Client: The target is a DUF3037 domain-containing protein from Actinomycetes.

Target sequence: MSGRTQGAGAQGAGTPQRGGDKPQRHVFEYALVRVVPRVERGEMFNAGVMVYCRAKSFAAALTHLDEAKLLTLDPGADVAGVRAALHAVEGLCGGGEGAGQAAGDDPGRRFRWLSAPRSAVVQPGPVHTGLTADPHAELERLLDVLVR

Starting minibinder: MRERLIEIGREIAKEYGVTDYDLEARENSVTITKYIDDGNDIELQIYVDLLPGKIEVYIFENDDNEAEVREYPV

Folding the sequences together gives this model.
């Protein structure tokens, strides 16, 4: 049976070569959370970020709704409904008190479910990958840079 | 470059004896995931990432959240 782990090939990461303790960087995935007030028009804006980091067993989302932007694109928008949908994304992605049954799911499954392409007023953007030493801090940084 | 990232991922999956996995290919990365049955347990997960000047690969087995890391030339 040739399915054995190939641990002998690992080089450099987390090895005795560290002269001072640097935070180890981990691969992570993220996706934007977008609001498309009128799907038929295709106009959209960023309203959140979701992050998944397997090495830290981390999945979480943060959202920020610019209501003025929403109403500019759709003066008749259901602002309360959009806000509720964004709040639901935060709860489901994080798996915490508001996640209900999803709280028992693997963080990766929650992220993949929320990041699956769909045509809805609140929908995910494409998934990207990167490296971070701290996925929680990275989530906040991405929100600030890409959403706010 | 996408095809090279895919081939690296497939060769590593083959090395681990894993077939019938999910493969997600993006412009600069490939992710391979094999679940045990329909549950939440993962048998193998591979990230193949294109970085400036190199390709880094992260391999996770079963419930171990520490990755084996490999490096390939571009």
């Amino acid at each position: 049976m040739s399915g054995r782990t190939q641990g002998a090939g690992a080089q450099g990461a987390g090895t005795p070569q560290r002269g001072g303790d640097k935070p180890q960087r981990h691969v992570f995935e993220y996706a934007l959370v977008r609001v498309v007030p009128r799907v038929e028009r295709g106009e959209m804006f960023n309203a959140g970020v979701m992050v998944y980091c397997r090495a830290k067993s981390f999945a979480a989302a943060l959202t920020h709704l610019d209501e003025a932007k929403l109403l500019t694109l759709d003066p008749g928008a259901d602002v309360a409904g959009v806000r509720a949908a964004l709040h639901a994304v935060e709860g489901l992605c994080g798996g915490g008190e508001g996640a209900g049954q999803a709280a028992g799911d693997d963080p990766g499954r929650r992220f993949r479910w929320l990041s699956a392409p769909r045509s809805a007023v609140v929908q995910p953007g494409p998934v990207h990958t990167g490296l971070t030493a701290d996925p929680h801090a990275e989530l906040e940084r991405l929100l600030d840079v890409l959403v706010r | 470059m996408r095809e090279r990232l895919i081939e690296i991922g497939r060769e590593i999956a083959k090395e681990y004896g894993v077939t019938d996995y999910d493969l997600e290919a993006r412009e600069n990365s490939v992710t391979i995931t094999k679940y045990i049955d329909d549950g939440n347990d993962i048998e193998l997960q591979i990230y193949v990432d294109l970085l400036p000047g190199k390709i880094e690969v992260y391999i996770f087995e079963n419930d171990d959240n520490e990755a084996e890391v490999r490096e390939y030339p571009v």

Consultant: All structures here are computed rather than measured, so every effect on binding is a prediction.

Client: The first candidate is N65D. The binder's loop residue N65 hydrogen-bonds to target R54 and S57 and rests against A55. What does the mutation do to affinity?

Consultant: It lowers predicted affinity, so the starting design remains the baseline. The variant has no reliable modelled placement on the target. A negative charge beside R54 might look attractive, but aspartate lacks the amide's hydrogen-bond donor, which this site may need.

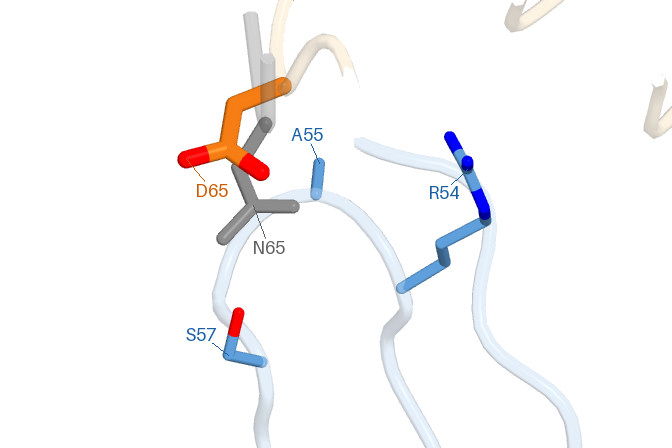
N65D is shown with the old side chain in gray, the new one in orange, and target R54, A55 and S57 in blue. These views use one predicted model apiece and draw its polar contacts as dashes; a bond that most other predictions lack is treated as absent in the text.

Client: Binder E68, on strand 5, only grazes target T5, Q6 and G7. Good or bad for binding: E68R?

Consultant: Good, by prediction, and E68R enters the baseline. The arginine makes no lasting target contact, but the binder shifts: its Y35 gains a hydrogen bond to target D106, while its E24 approaches the similarly charged target E29. These mixed changes don't clearly explain the gain.

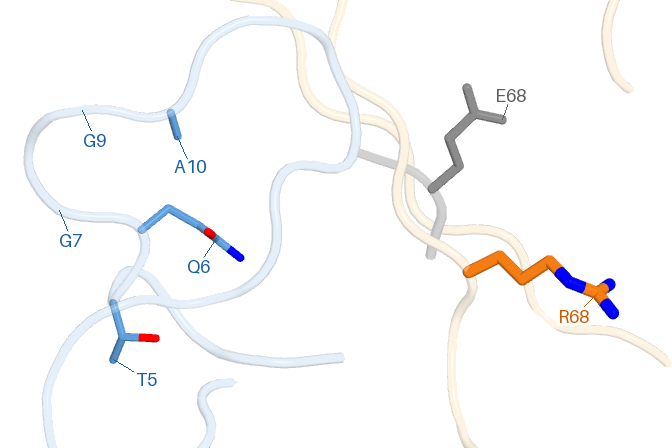
E68R is shown with target T5, Q6 and G7.

Client: On binder strand 2, Y35 hydrogen-bonds to target D106 and R112 and lies against R109 and R112. Will the target be bound less tightly after Y35Q?

Consultant: Yes, much less tightly in the prediction, with no convincing bound arrangement. Glutamine can still form hydrogen bonds, but it probably cannot replace the broad aromatic face that lies against those arginines.

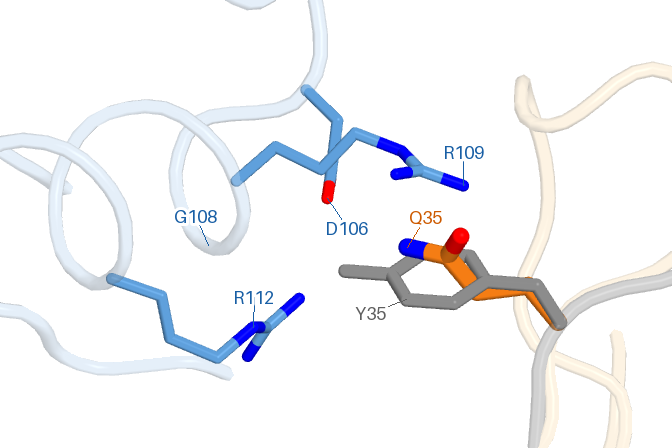
Y35Q is laid onto the baseline pose beside target D106, R109 and R112.

Client: Y35T replaces that same tyrosine. Good idea or bad idea for binding?

Consultant: Bad idea; predicted binding drops sharply, and the binder's position becomes uncertain. Threonine generally suits a strand and keeps a hydroxyl, but it is far shorter. Both replacements suggest that tyrosine's ring and reach matter, and Y35 stays.

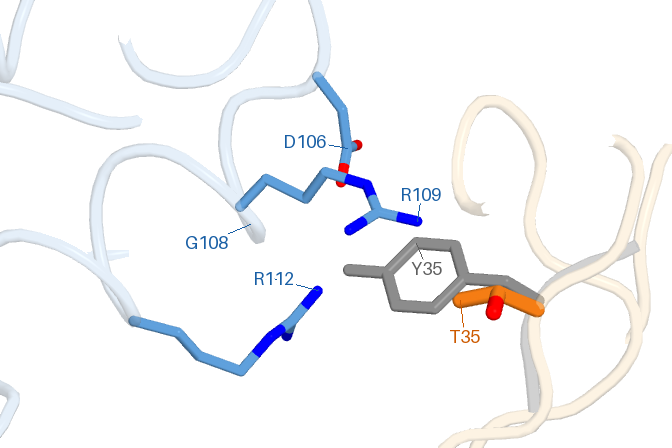
Y35T is overlaid on the baseline pose near target D106, R109 and R112.

Client: The binder's loop residue R26 forms a salt bridge with target E29 and leans on V127. What does R26F do to affinity?

Consultant: It lowers the computed affinity, and no dependable complex emerges. Phenylalanine could in principle sit against a valine, but it offers neither charge nor hydrogen bonds, a likely drawback beside target E29.

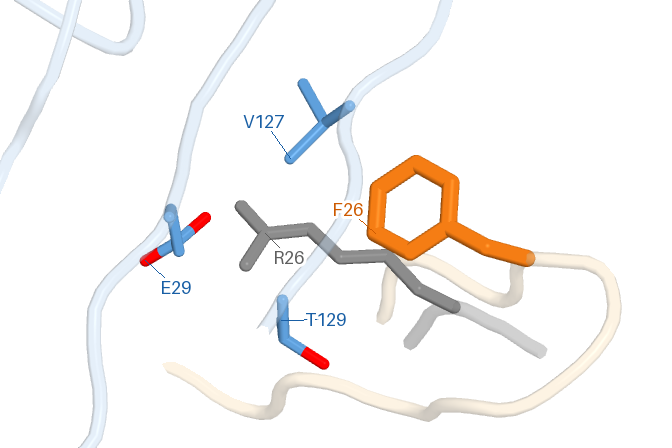
R26F is shown with target E29, V127 and T129.

Client: N40, in a binder loop, touches target D106 and hydrogen-bonds to R109. Is N40F good or bad for binding?

Consultant: Bad, by a large predicted margin. There is no trustworthy pose to read contacts from, but a bulky nonpolar ring would give up the side chain's hydrogen bonding and probably fits poorly between these charged residues.

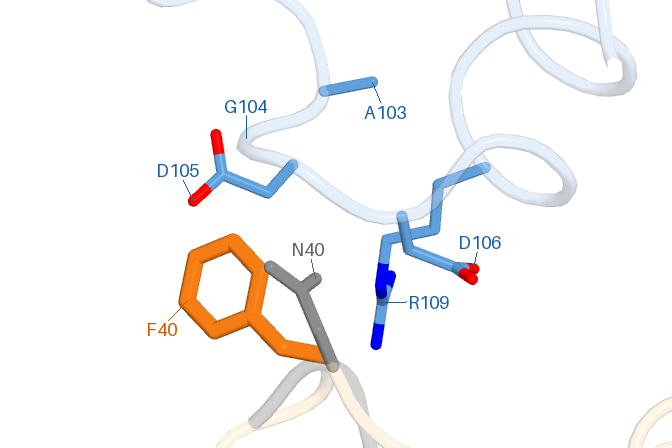
N40F is laid onto the baseline pose near target D105, D106 and R109.

Client: Back to binder N65, with its hydrogen bonds to target R54 and S57. Will binding be looser after N65S?

Consultant: Yes, it is expected to be far looser, and the docking is unresolved. Serine is polar but shorter than asparagine, so it may be unable to span both partners.

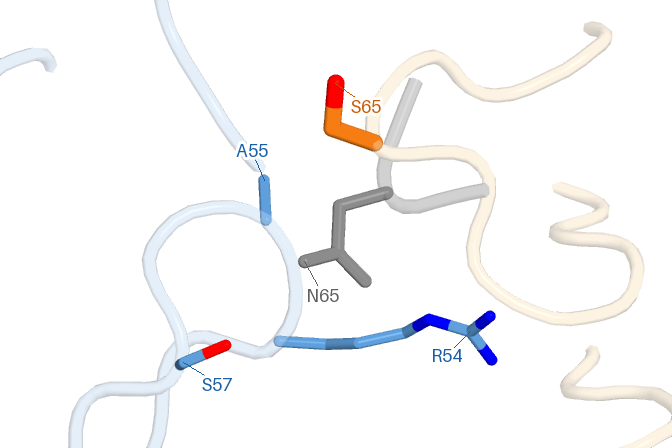
N65S is shown with target R54, A55 and S57.

Client: And N65H, at the same spot beside target R54, A55 and S57: good idea or bad idea?

Consultant: Bad idea; modelled binding falls steeply, again without a credible placement. Histidine can donate and accept hydrogen bonds, but its ring is larger and points them differently. Taken with aspartate and serine, it suggests that the site needs both the size and the bonding pattern of asparagine.

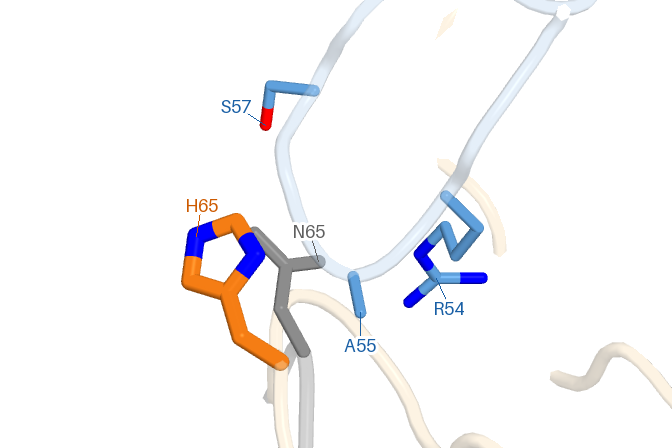
N65H is superimposed on the baseline pose with target R54, A55 and S57.

Client: R26A trims away the binder arginine that pairs with target E29 and touches V127. What happens to affinity?

Consultant: Predicted affinity falls a long way, and the binder finds no clear position. Alanine loses the charge, as phenylalanine does, and also most of the packing surface, which may be why it fares worse. The baseline keeps R26.

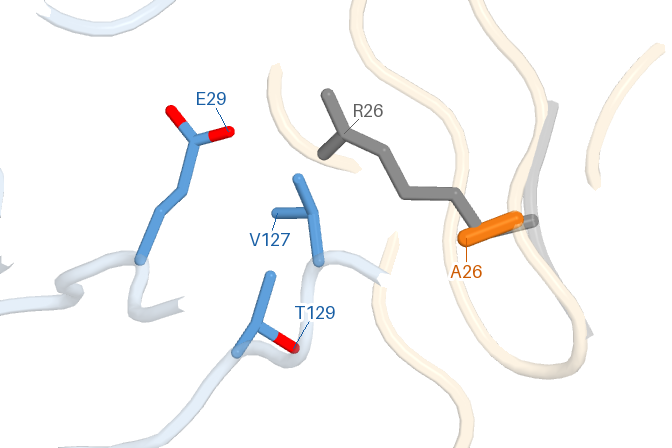
R26A is laid onto the baseline pose beside target E29, V127 and T129.

Client: F60, on binder strand 4, nestles against target V27, R54 and A55. Good or bad for binding: F60Q?

Consultant: Very bad, according to the prediction, which offers no reliable complex. Valine, alanine and the carbon stretch of arginine present a nonpolar surface, and a flexible, polar glutamine probably covers it much less well than a flat ring.

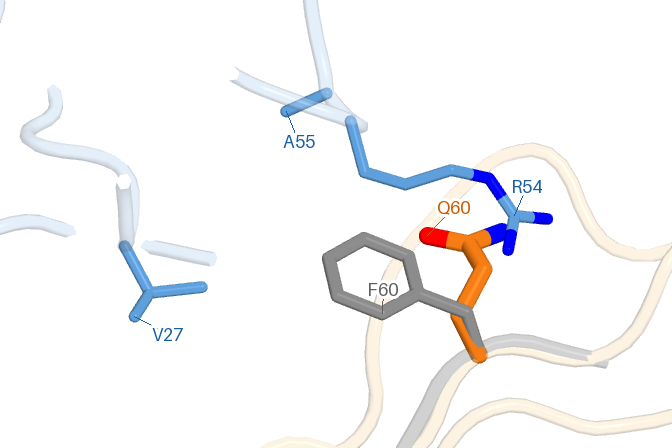
F60Q is overlaid on the baseline pose with target V27, R54 and A55.

Client: The binder's loop residue A67 has no consistent contact with the target. Will the target be held less tightly after A67L?

Consultant: Yes, far less tightly as modelled, with the bound arrangement left uncertain. No lost contact accounts for this. One possibility is that the larger side chain disturbs the loop that carries binder N65.

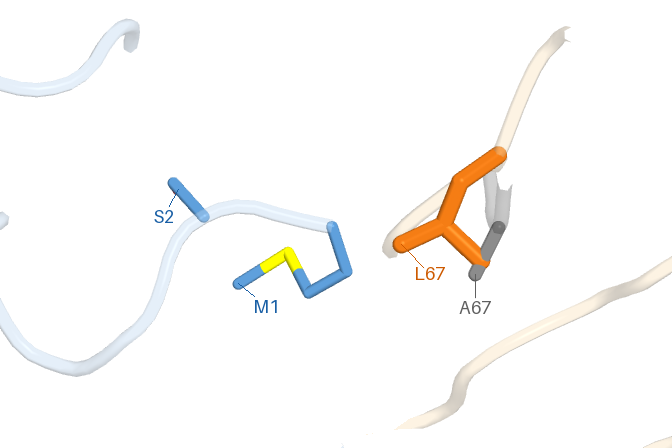
A67L is placed on the baseline pose with target M1 and S2.

Client: Its loop neighbor E66 also lacks a stable target contact. Is E66F a good idea or a bad one for binding?

Consultant: A bad one; expected binding drops heavily, and no pose is well supported. Contacts don't explain this either, though it shows that a residue without a target partner is not necessarily free to change. The baseline still carries only E68R.

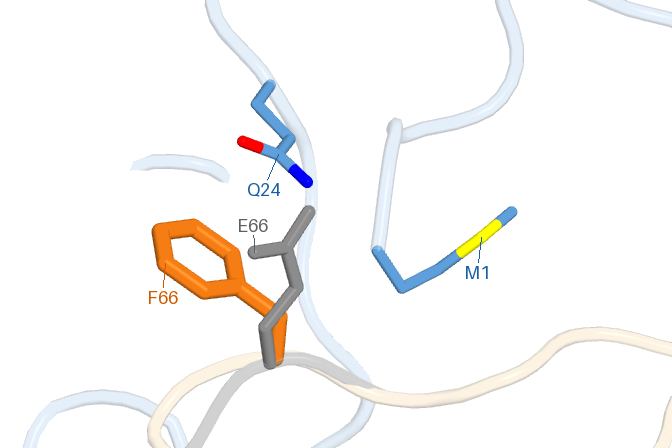
E66F is laid onto the baseline pose with target M1 and Q24.

Client: Y58, on binder strand 4, sits against target V27 and L131. What does Y58H do to affinity?

Consultant: It raises predicted affinity, and Y58H joins the baseline. Histidine keeps both contacts while the binder repositions. Binder L51 now meets target L131, binder S29 hydrogen-bonds to target T129, and binder R26 bonds to the backbone of target V127.

Binder E24 also moves away from target E29, at the price of R26's salt bridge and Y35's bond to target D106. The smaller ring may let the binder settle better against this target strand.

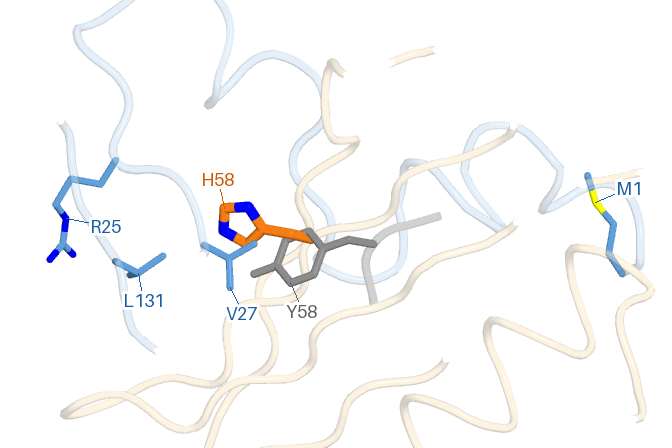
Y58H is shown with target R25, V27 and L131.

Client: Binder E71, on strand 5, just brushes target G14 and T15. Good or bad for binding: E71R?

Consultant: Bad, in the prediction, so E71 stays. The arginine does touch target Q17 and hydrogen-bond to it, which leaves the loss unexplained. That glycine-rich end of the target is probably flexible, so a new contact there may be worth little.

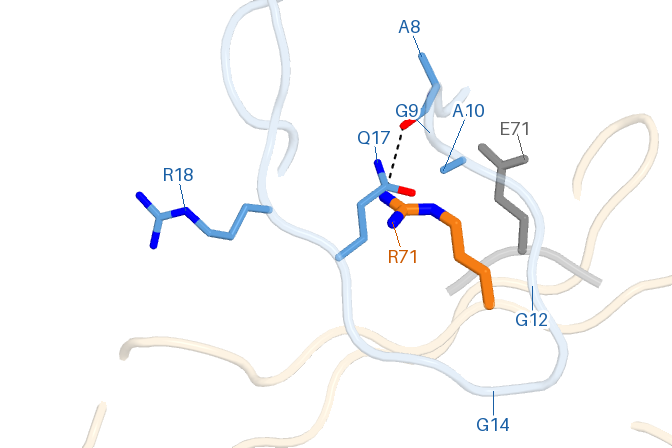
E71R is shown with target G14, Q17 and R18.

Client: T31, on binder strand 2, makes only glancing contact with target T129. Will the target be bound less tightly after T31V?

Consultant: No, much more tightly by prediction, and T31V is carried forward. Valine itself still hardly reaches T129. However, binder R26 regains its salt bridge with target E29 and trades its bond to V127's backbone for one to T129. Binder S29 now presses against T129 too, while binder D49 loses its hydrogen bond to that residue.

Valine has nearly threonine's shape, with a methyl in place of the hydroxyl. It may steady the strand and help position its neighbors, making the benefit indirect.

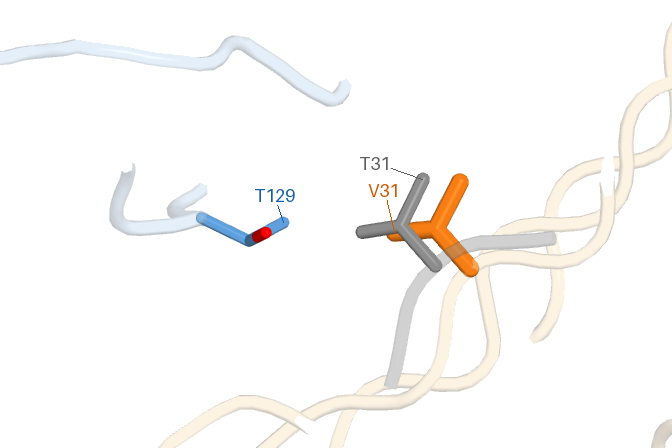
T31V is shown with target T129.

Client: D49, on binder strand 3, lightly touches target V27, T129 and L131. Is D49V a good idea or a bad idea for binding?

Consultant: Good idea; computed affinity rises, and the baseline takes D49V. Valine only skims target V27 and T129, and elsewhere binder D41 loses a salt bridge with target R109, so added contacts aren't the explanation. More likely, removing a charge beside a largely nonpolar patch lowers the cost of shedding water, and valine suits the strand better.

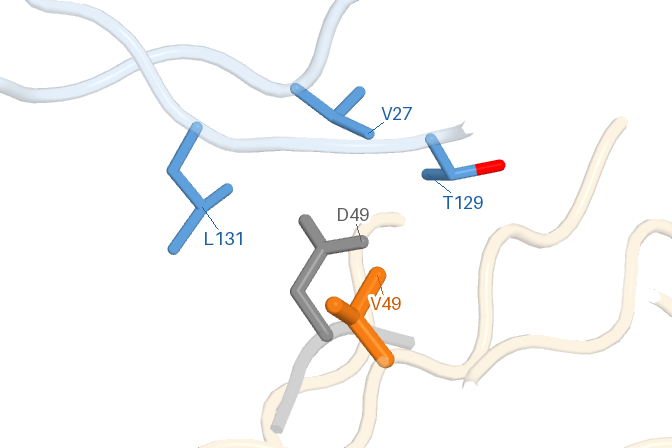
D49V is shown with target V27, T129 and L131.

Client: Which candidate ranks best overall?

Consultant: The one with T31V+D49V+Y58H+E68R. It is predicted to bind far better than the start, and its interface is modelled with confidence.

Final sequence: MRERLIEIGREIAKEYGVTDYDLEARENSVVITKYIDDGNDIELQIYVVLLPGKIEVHIFENDDNEARVREYPV

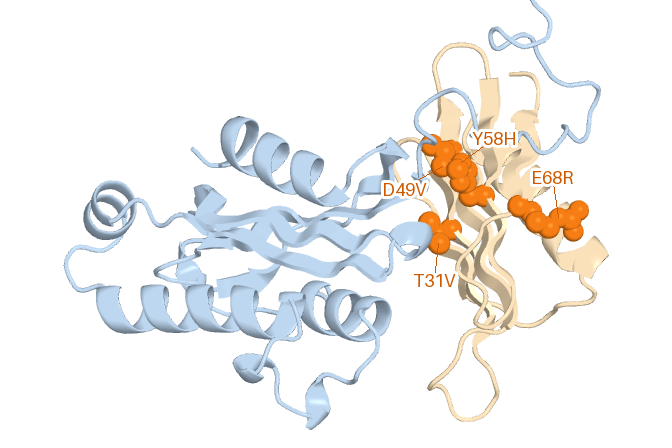
The final complex is shown with the target in pale blue, the binder in pale orange, and side chains that differ from the start as orange spheres.

Client: What does this target want from a binder?

Consultant: The predictions favor covering target V27 and L131 with rings and nonpolar side chains: binder Y47, L51, H58 and F60, with histidine preferred over tyrosine at 58. Beside that patch, they favor valine at binder positions 31 and 49 over the original polar residues.

Around it, they favor well-matched polar partners. Binder R26 supplies a long, positive side chain for target E29 and T129, supported by binder Y47 and S29 respectively. Binder N65 offers an amide to target R54 and S57, and R54 is also held by binder Q45 and the backbone of N62 and D64. Binder Y35 provides a ring and a hydrogen bond for target R112. Several of these, including Q45 and Y47, are never varied, so their roles rest on the modelled structure alone.

The predictions also favor arginine at binder position 68 and keeping N40, although neither is a steady contact in the final complex. They argue against removing the rings at 35 and 60, replacing R26 or N65, adding arginine at 71, and putting bulky nonpolar side chains at binder loop positions 40, 66 and 67.